The target is a JAB domain-containing protein from an archaeon, and the binder is a minibinder of 76 residues. All structures and outcomes here come from a structure prediction model; none has been measured in an assay.

Target sequence: MNKIKVIFLPINVLETTLGKFKEYGKKCLEVFAIWVGKEKNIDFIIKDVWIPTQYNTILSYYVPDIDVHKINVELNKKNYSAVAQLHTHPENAFHSCIDDNYSILTLSGSFSIVVPDFGKISIRDGLNKMVVYRLINKKWVLQSKIKVNKLFKIIE

Starting binder: NKLAEKYKKVYKDKDVKKKKKKLQKEVDELNEIYKKLRKSKDKKEIKKLNKEIEKAEKKINKATKKLDKRALKLLQ

Predicted structure:
């Protein structure tokens, strides 16, 4: 993932992602998802959003190890990679969101995205209200809004 | 505002932390049962482990409800 310079995000995938997050947000539940797709040279093309079986609370989400394994099996079956993990948060608390349950994506150059307000944000904002981290040298490094806008391209 | 400050207090609450630890423990127990299931070839043991999975899932669901009940009370 380190070599990826542009990630193409189909708007319908973003719509599906936010729609699913809003369904959980109506119940005041945090939720975890991943964006999956294919690498193509220095580009990544997101194909889908997956929400694995999980236990959700107002303050957390838990994905059992068997359900993480099922993700890895399906990735291999479709010849997909997971470029980003996402989860919602009731508010924009920093560090504590990243410390909880991010172990699913451990590949260098992968992304961790925190979506505020239980996902109750507008599609028109794109990723502007999201907090985006990239796994660099085994650490989650906060990405500036400028870097995020250069990295993620929302497409039709 | 204000909702964010309430959530900060909820995250710091000792009973919330205790209930989060309980929930994590129940998930860890489910993970251990699945590890045993993957290694087992004995039909009788597999049937027993599947029943243990059902019980563990019920414990997880009960722990989520207890955590949320406490969190909602503090958010009022």
């Amino acid at each position: 993932m380190n070599k990826i310079k542009v990630i193409f995000l189909p708007i319908n995938v973003l719509e599906t992602t936010l729609g699913k997050f809003k369904e959980y947000g109506k119940k005041c539940l945090e939720v975890f998802a991943i964006w999956v797709g294919k690498e193509k040279n220095i580009d990544f093309i997101i194909k889908d959003v997956w929400i694995p079986t999980q236990y959700n609370t107002i303050l957390s989400y838990y994905v059992p190890d068997i359900d993480v394994h099922k993700i890895n099996v399906e990735l291999n079956k479709k010849n997909y990679s997971a470029v980003a993990q996402l989860h919602t948060h009731p508010e924009n608390a920093f560090h504590s969101c990243i410390d909880d349950n991010y172990s699913i994506l451990t590949l260098s150059g992968s992304f961790s995205i925190v979506v505020p307000d239980f996902g109750k944000i507008s599609i028109r904002d794109g990723l502007n209200k999201m907090v985006v981290y990239r796994l660099i040298n085994k650490k989650w490094v906060l990405q500036s809004k400028i870097k995020v806008n250069k990295l993620f391209k929302i497409i039709e | 505002n204000k909702l964010a400050e309430k959530y900060k207090k909820v995250y710091k609450d000792k009973d919330v932390k205790k209930k989060k630890k309980k929930l994590q423990k129940e998930v860890d127990e489910l993970n251990e049962i699945y590890k045993k299931l993957r290694k087992s070839k004995d039909k009788k043991e597999i049937k027993k482990l599947n029943k243990e999975i059902e019980k563990a899932e019920k414990k997880i669901n009960k722990a989520t409800k207890k955590l949320d009940k406490r969190a909602l009370k503090l958010l009022q």

The starting design is the first incumbent, the design against which each change is compared. Three of its helices meet the target. In helix 1, Y7 lies against the target's L59, P90 and E91, V10 against L59, and Y11 reaches L59 and hydrogen-bonds to E30. In helix 2, L23, Q24 and V27 surround the target's Y62, L30 meets P64, N31 hydrogen-bonds to the backbone of D65, and Y34 covers I66. In helix 3, I60 rests on Y55, T64 and L67 on T57, A71 on L59 and L72 on I58, while D68 hydrogen-bonds to the backbone of I58. The surface is thus largely nonpolar and aromatic, with a few polar anchors.

## Step 1: I60V

I60, in helix 3 of the binder, packs against the target's Y55. The change trims this side chain by one carbon.

The variant ranks far worse, and the starting design remains the incumbent. The model no longer places the binder with confidence, so there are no new contacts to read. Valine's smaller size probably leaves Y55 less well covered.

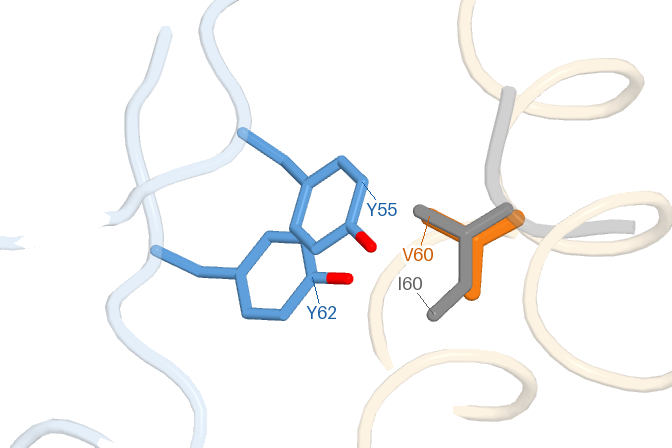
Close-up of I60V beside the target's Y55 and Y62, with the old side chain in gray, the new one in orange and the target's residues in blue. Dashes in these pictures mark polar contacts in a single prediction; the description keeps to bonds found in a majority of the models.

## Step 2: R38K

R38 sits in helix 2 and has no lasting contact with the target. The change swaps one positively charged side chain for another.

Predicted binding is essentially unchanged, and the incumbent stays. K38 only brushes the target's H69. With the charge kept and so little contact at stake, a neutral result is unsurprising.

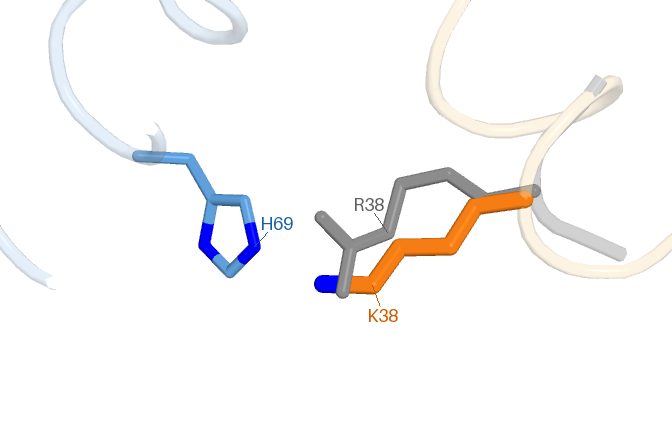
R38K and the target's H69.

## Step 3: E57D

E57, in helix 3, makes only slight contact with the target's Y55. The change keeps the acid but shortens the side chain.

This variant is predicted to strengthen binding and becomes the incumbent. D57 now hydrogen-bonds to Y55, and the binder's L30 gains contact with the same tyrosine. The shorter acid probably suits the space beside Y55 better.

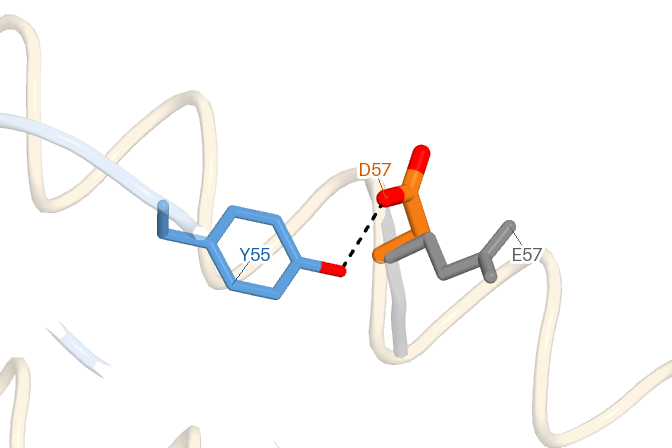
E57D next to the target's Y55.

## Step 4: V10F, K20Q, I60Y, A71I

Four changes arrive together. V10 and A71 both pack on the target's L59, I60 on Y55, and K20 lightly touches L59 and Y62. Three of the new side chains are larger; the fourth, Q20, loses a positive charge.

The combination is expected to be a far weaker binder, so the incumbent is kept. No reliable placement remains. Added bulk in a close-packed interface may be to blame, but the four changes cannot be separated.

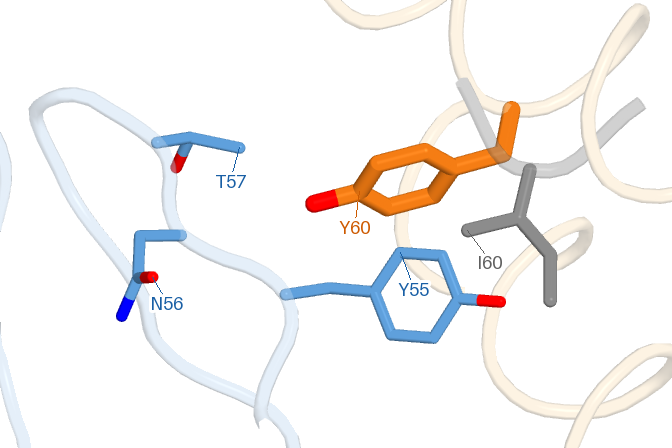
I60Y, one of the four changes, with the target's Y55, N56 and T57.

## Step 5: L67A

L67, in helix 3, packs on the target's T57. The change cuts it back to a single methyl group.

Predicted binding is greatly reduced, and the incumbent stands. A67 has no lasting contact with the target. Since this is the only change, the loss points to a need for leucine's larger nonpolar surface here.

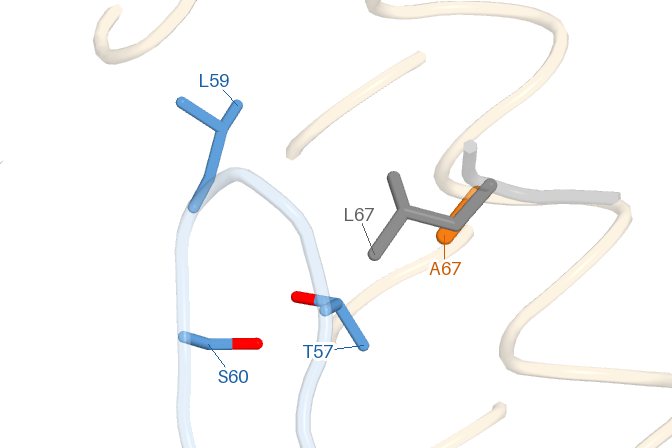
L67A and the target's T57, L59 and S60.

## Step 6: Y34F

Y34, in helix 2, packs on the target's I66. The change removes the hydroxyl group and keeps the aromatic ring.

The variant ranks better and is carried forward as the incumbent. F34 now lies against D65, I66 and H69. A likely reason is that the less polar ring settles more readily against I66 and its neighbors.

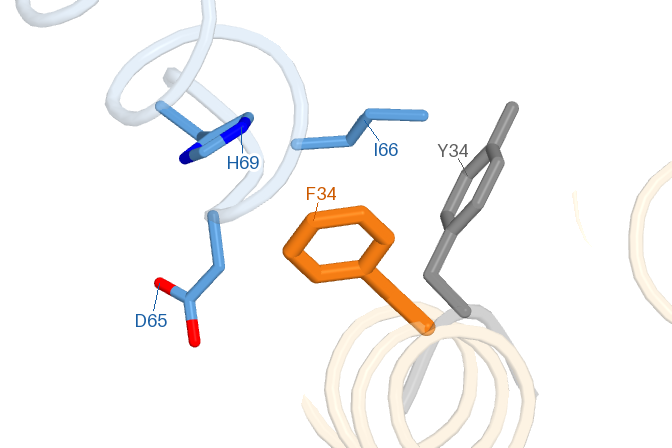
Y34F among the target's D65, I66 and H69.

## Step 7: V27I, I60V

V27 packs on the target's Y62 and I60 on Y55. One change adds a carbon in helix 2; the other removes one in helix 3.

The pair is predicted to weaken binding severely, leaving the incumbent in place. Both new residues keep their contacts, but the binder's Y11 loses its hydrogen bond to E30. The shortened residue 60 probably contributes, given how I60V fares alone; the share owed to V27I is unknown.

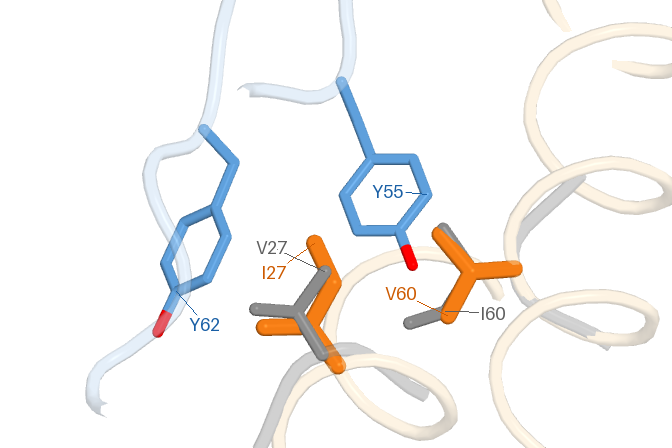
V27I and I60V with the target's Y55 and Y62.

## Step 8: Y7I

Y7, in helix 1, packs on the target's L59 and P90. The change replaces an aromatic side chain with a smaller aliphatic one.

It ranks worse, and the incumbent remains. I7 still meets P90 but no longer reaches L59. The smaller side chain probably covers too little of this patch.

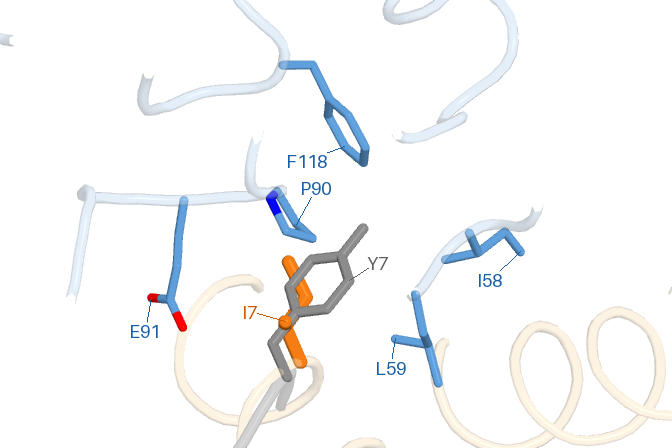
Y7I near the target's I58, L59, P90, E91 and F118.

## Step 9: F34L, L72F

F34 covers the target's D65, I66 and H69, while L72 in helix 3 packs on I58. The two changes exchange the residue types at these positions.

Predicted binding is reduced, so the incumbent holds. The binder also adopts a different pose: F72 now meets D65, I66 and H69, while L34 lies on T57, I58 and L59. The phenylalanine appears to favor the I66 patch even when carried by another helix, though the new arrangement as a whole is less favorable.

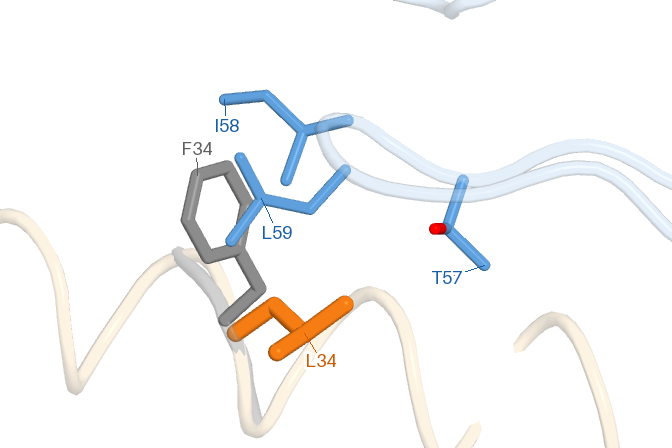
F34L with the old binder laid onto the new pose, and the target's T57, I58 and L59.

## Step 10: K8R, Y11K, F34M, L67Q

Here K8 packs on the target's F94, Y11 packs on L59 and hydrogen-bonds to E30, F34 covers D65, I66 and H69, and L67 sits on T57. All four change at once.

The set ranks far worse and is not carried forward. K11 forms a salt bridge with E30 and R38 gains contact with H69, but M34 keeps only I66, R8 merely grazes N92, and Q67 touches T57, L59 and S60 lightly. Lost nonpolar packing probably outweighs the new charge pairing, though no single change can be blamed.

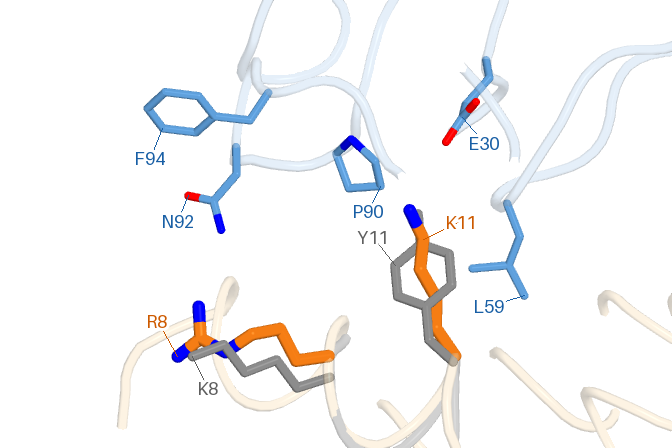
K8R and Y11K with the target's E30, L59, P90, N92 and F94.

## Step 11: V10I, Q24H, D57E, A71G

V10 and A71 pack on the target's L59, Q24 on Y62, and D57 both packs on and hydrogen-bonds to Y55. The changes alter size at three positions and put an imidazole ring at the fourth, residue 24.

Predicted binding falls far below that of the incumbent, which stays. Confidence in the pose is lost. D57E undoes a change that helped by itself, so it may contribute, but the contacts cannot divide the loss among the four.

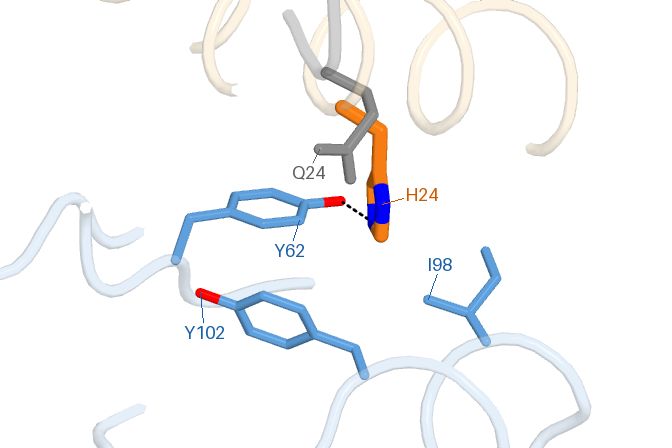
Q24H with the target's Y62, I98 and Y102.

## Step 12: Y7R, Y11R, V27I, I60V

Y7 packs on the target's L59 and P90, Y11 on L59 with a hydrogen bond to E30, V27 on Y62 and I60 on Y55. Two tyrosines become arginines, alongside the pair from Step 7.

The variant is expected to be a weaker binder, and the incumbent is retained. R7 hydrogen-bonds to the backbone of I58; R11 forms a salt bridge with E30 and a hydrogen bond to the backbone of L59. Q24 loses Y62. These polar gains do not make up the deficit, although the drop is smaller than for V27I and I60V alone, perhaps because the arginines offset part of it.

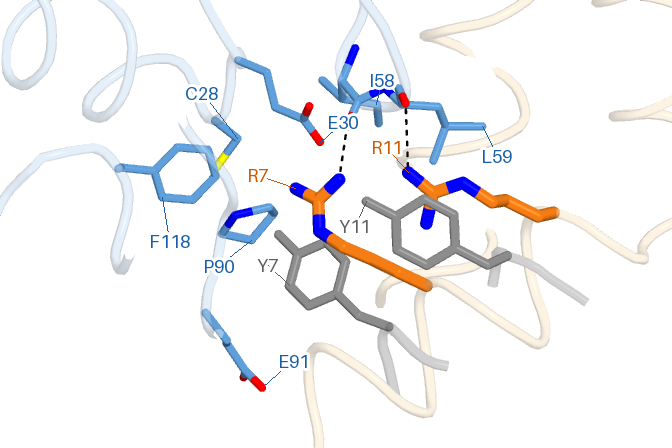
Y7R and Y11R with the target's C28, E30, I58, L59, P90, E91 and F118.

## Step 13: K2E, T64V

K2, near the start of helix 1, has no lasting contact with the target. T64, in helix 3, packs on T57. One change reverses a charge; the other trades a hydroxyl for a methyl.

Predicted binding is improved, and the pair enters the incumbent. E2 remains clear of the target and V64 still packs on T57. Valine's less polar surface may suit that contact, but the contact list is unchanged and does not show which change matters.

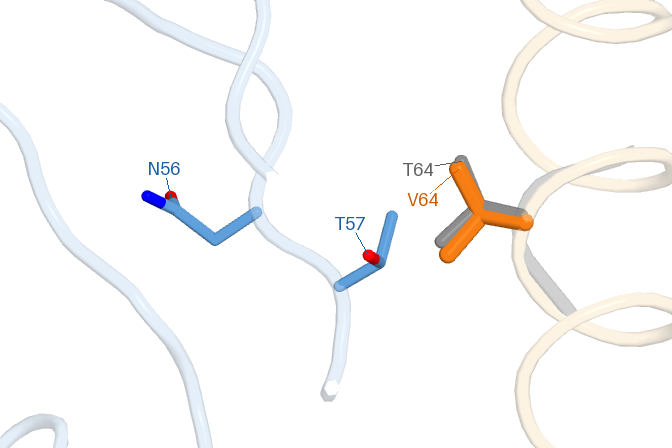
T64V with the target's N56 and T57.

## Step 14: Y11R, K18A, L30M, D68N

Y11 packs on the target's L59 and F94 and hydrogen-bonds to E30. K18 has no lasting contact, L30 packs on P64, and D68 packs on T57 and I58 with a hydrogen bond to the backbone of I58.

The set ranks better and becomes the incumbent. N68 now hydrogen-bonds to the backbone of both N56 and I58, and M30 keeps P64. Elsewhere contacts thin out: R11 barely meets E30 and L59, Y7 loses L59, Q24 loses Y62, and A71 shifts from L59 to I58. The neutral amide at residue 68 may help, but the gain belongs to the set.

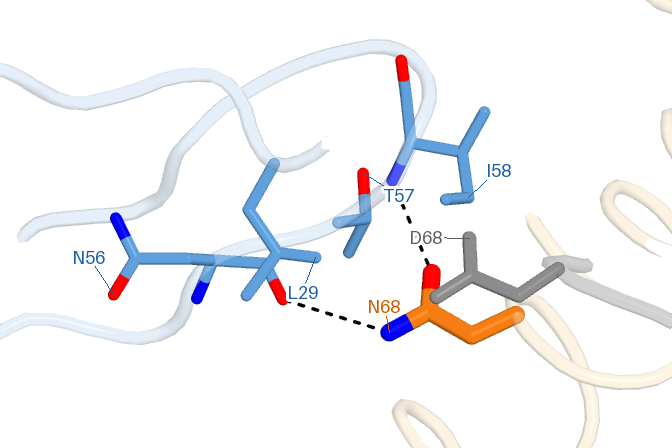
D68N with the target's L29, N56, T57 and I58.

## Step 15: L72W

L72, in helix 3, packs on the target's C28 and I58. The change installs a much larger aromatic side chain.

The two designs rank about the same, so the incumbent is kept. W72 meets the same two residues, while N68 loses its packing on I58. The extra size brings no additional target contact, which may be why nothing is gained.

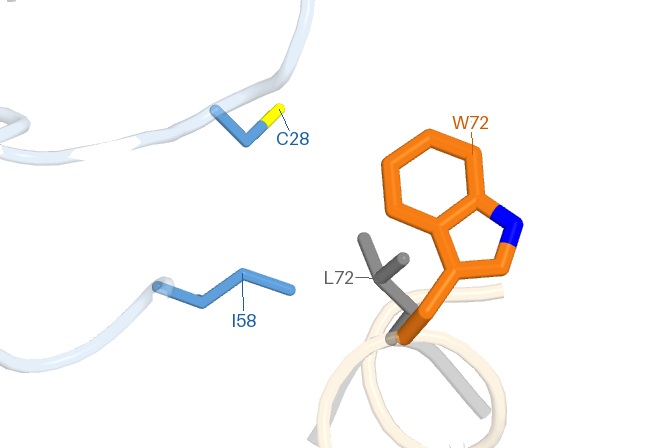
L72W against the target's C28 and I58.

## Step 16: Y7F, V10E, L23A, L67F

Y7 packs on the target's P90, V10 on L59, L23 on Y62 and L67 on T57. The changes remove a hydroxyl, introduce an acid, shrink a leucine and add a ring.

Binding is predicted to be much weaker, and the incumbent stands. F7 spreads over I58, L59, P90 and F118, and F67 adds L59, yet N68 and A71 both lose I58. Placing the charged E10 against nonpolar L59 is a plausible cost, but the combination hides each change's share.

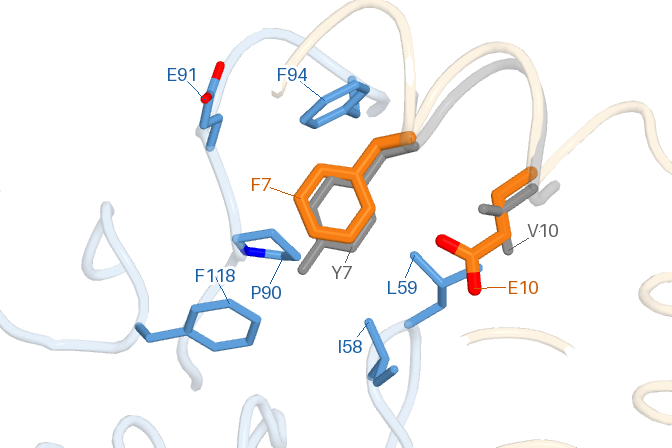
Y7F and V10E with the target's I58, L59, P90, E91, F94 and F118.

## Step 17: R38L, A71R

R38 has no lasting contact with the target; A71, in helix 3, packs on I58. One change removes a positive charge, and the other adds one on a much longer side chain.

This pair ranks far worse, leaving the incumbent unchanged. The model finds no dependable pose. A long, charged residue probably fits poorly where a small alanine met I58, though R38L is not tested separately.

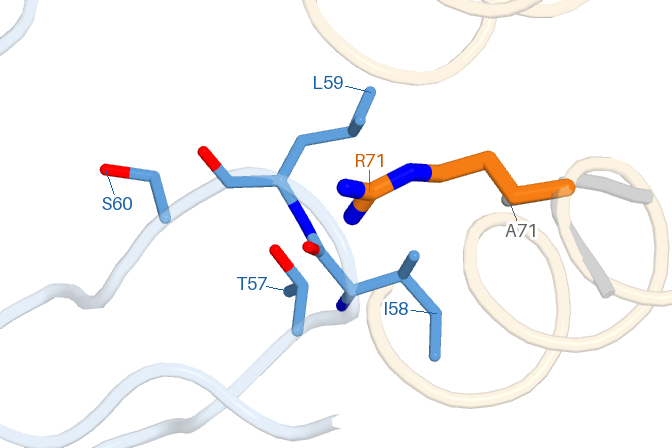
A71R laid onto the earlier design's pose, with the target's T57, I58, L59 and S60.

## Step 18: F34P

F34, in helix 2, packs on the target's D65, I66 and H69. The change replaces its ring with proline.

Predicted binding is sharply reduced, and the incumbent remains. P34 touches only I66. M30 loses P64, N68 loses its hydrogen bond to the backbone of N56, and A71 loses I58. Proline commonly disrupts helices, which could explain losses beyond the changed residue.

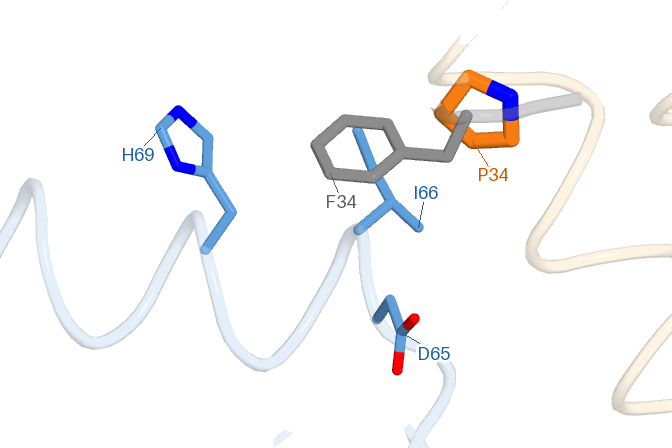
F34P with the target's D65, I66 and H69.

## The final design

The last incumbent, which is the best design overall, is the one from Step 14. It carries K2E, Y11R, K18A, L30M, Y34F, E57D, T64V and D68N, and is predicted to bind far more strongly than the starting design.

Final binder: NELAEKYKKVRKDKDVKAKKKKLQKEVDEMNEIFKKLRKSKDKKEIKKLNKEIEKADKKINKAVKKLNKRALKLLQ

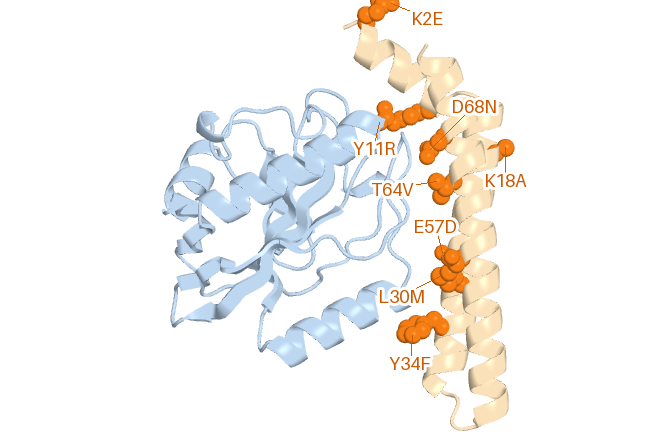
The whole final complex, with the target in pale blue, the binder in pale orange and the side chains that differ from the start as orange spheres.

## What this target wants from a binder

The predictions favor a snug, mostly nonpolar interface with a few well-placed polar groups. The clearest evidence comes from single changes. Residue 60 needs isoleucine's full size against the target's Y55, and residue 67 needs leucine rather than alanine at T57. Residue 34 favors phenylalanine over tyrosine against D65, I66 and H69, and proline should be avoided there. Residue 7 does better with tyrosine than isoleucine near P90. Residue 57 favors the shorter acid, aspartate, beside Y55. Leucine and tryptophan serve about equally at residue 72, as do arginine and lysine at residue 38.

Other lessons are less certain because changes came together. Valine at residue 64, methionine at 30 and asparagine at 68 all belong to improved sets, with N68 offering hydrogen bonds to the backbone of N56 and I58. Arginine at residue 11 appears in both a better and a worse set, so its value is unsettled. Every set that replaces V10 or A71 ranks far worse, which makes keeping valine and alanine there the cautious choice. Salt bridges to E30 do not rescue designs that also disturb the nonpolar contacts, so the predictions favor securing that packing first and adding polar contacts around it.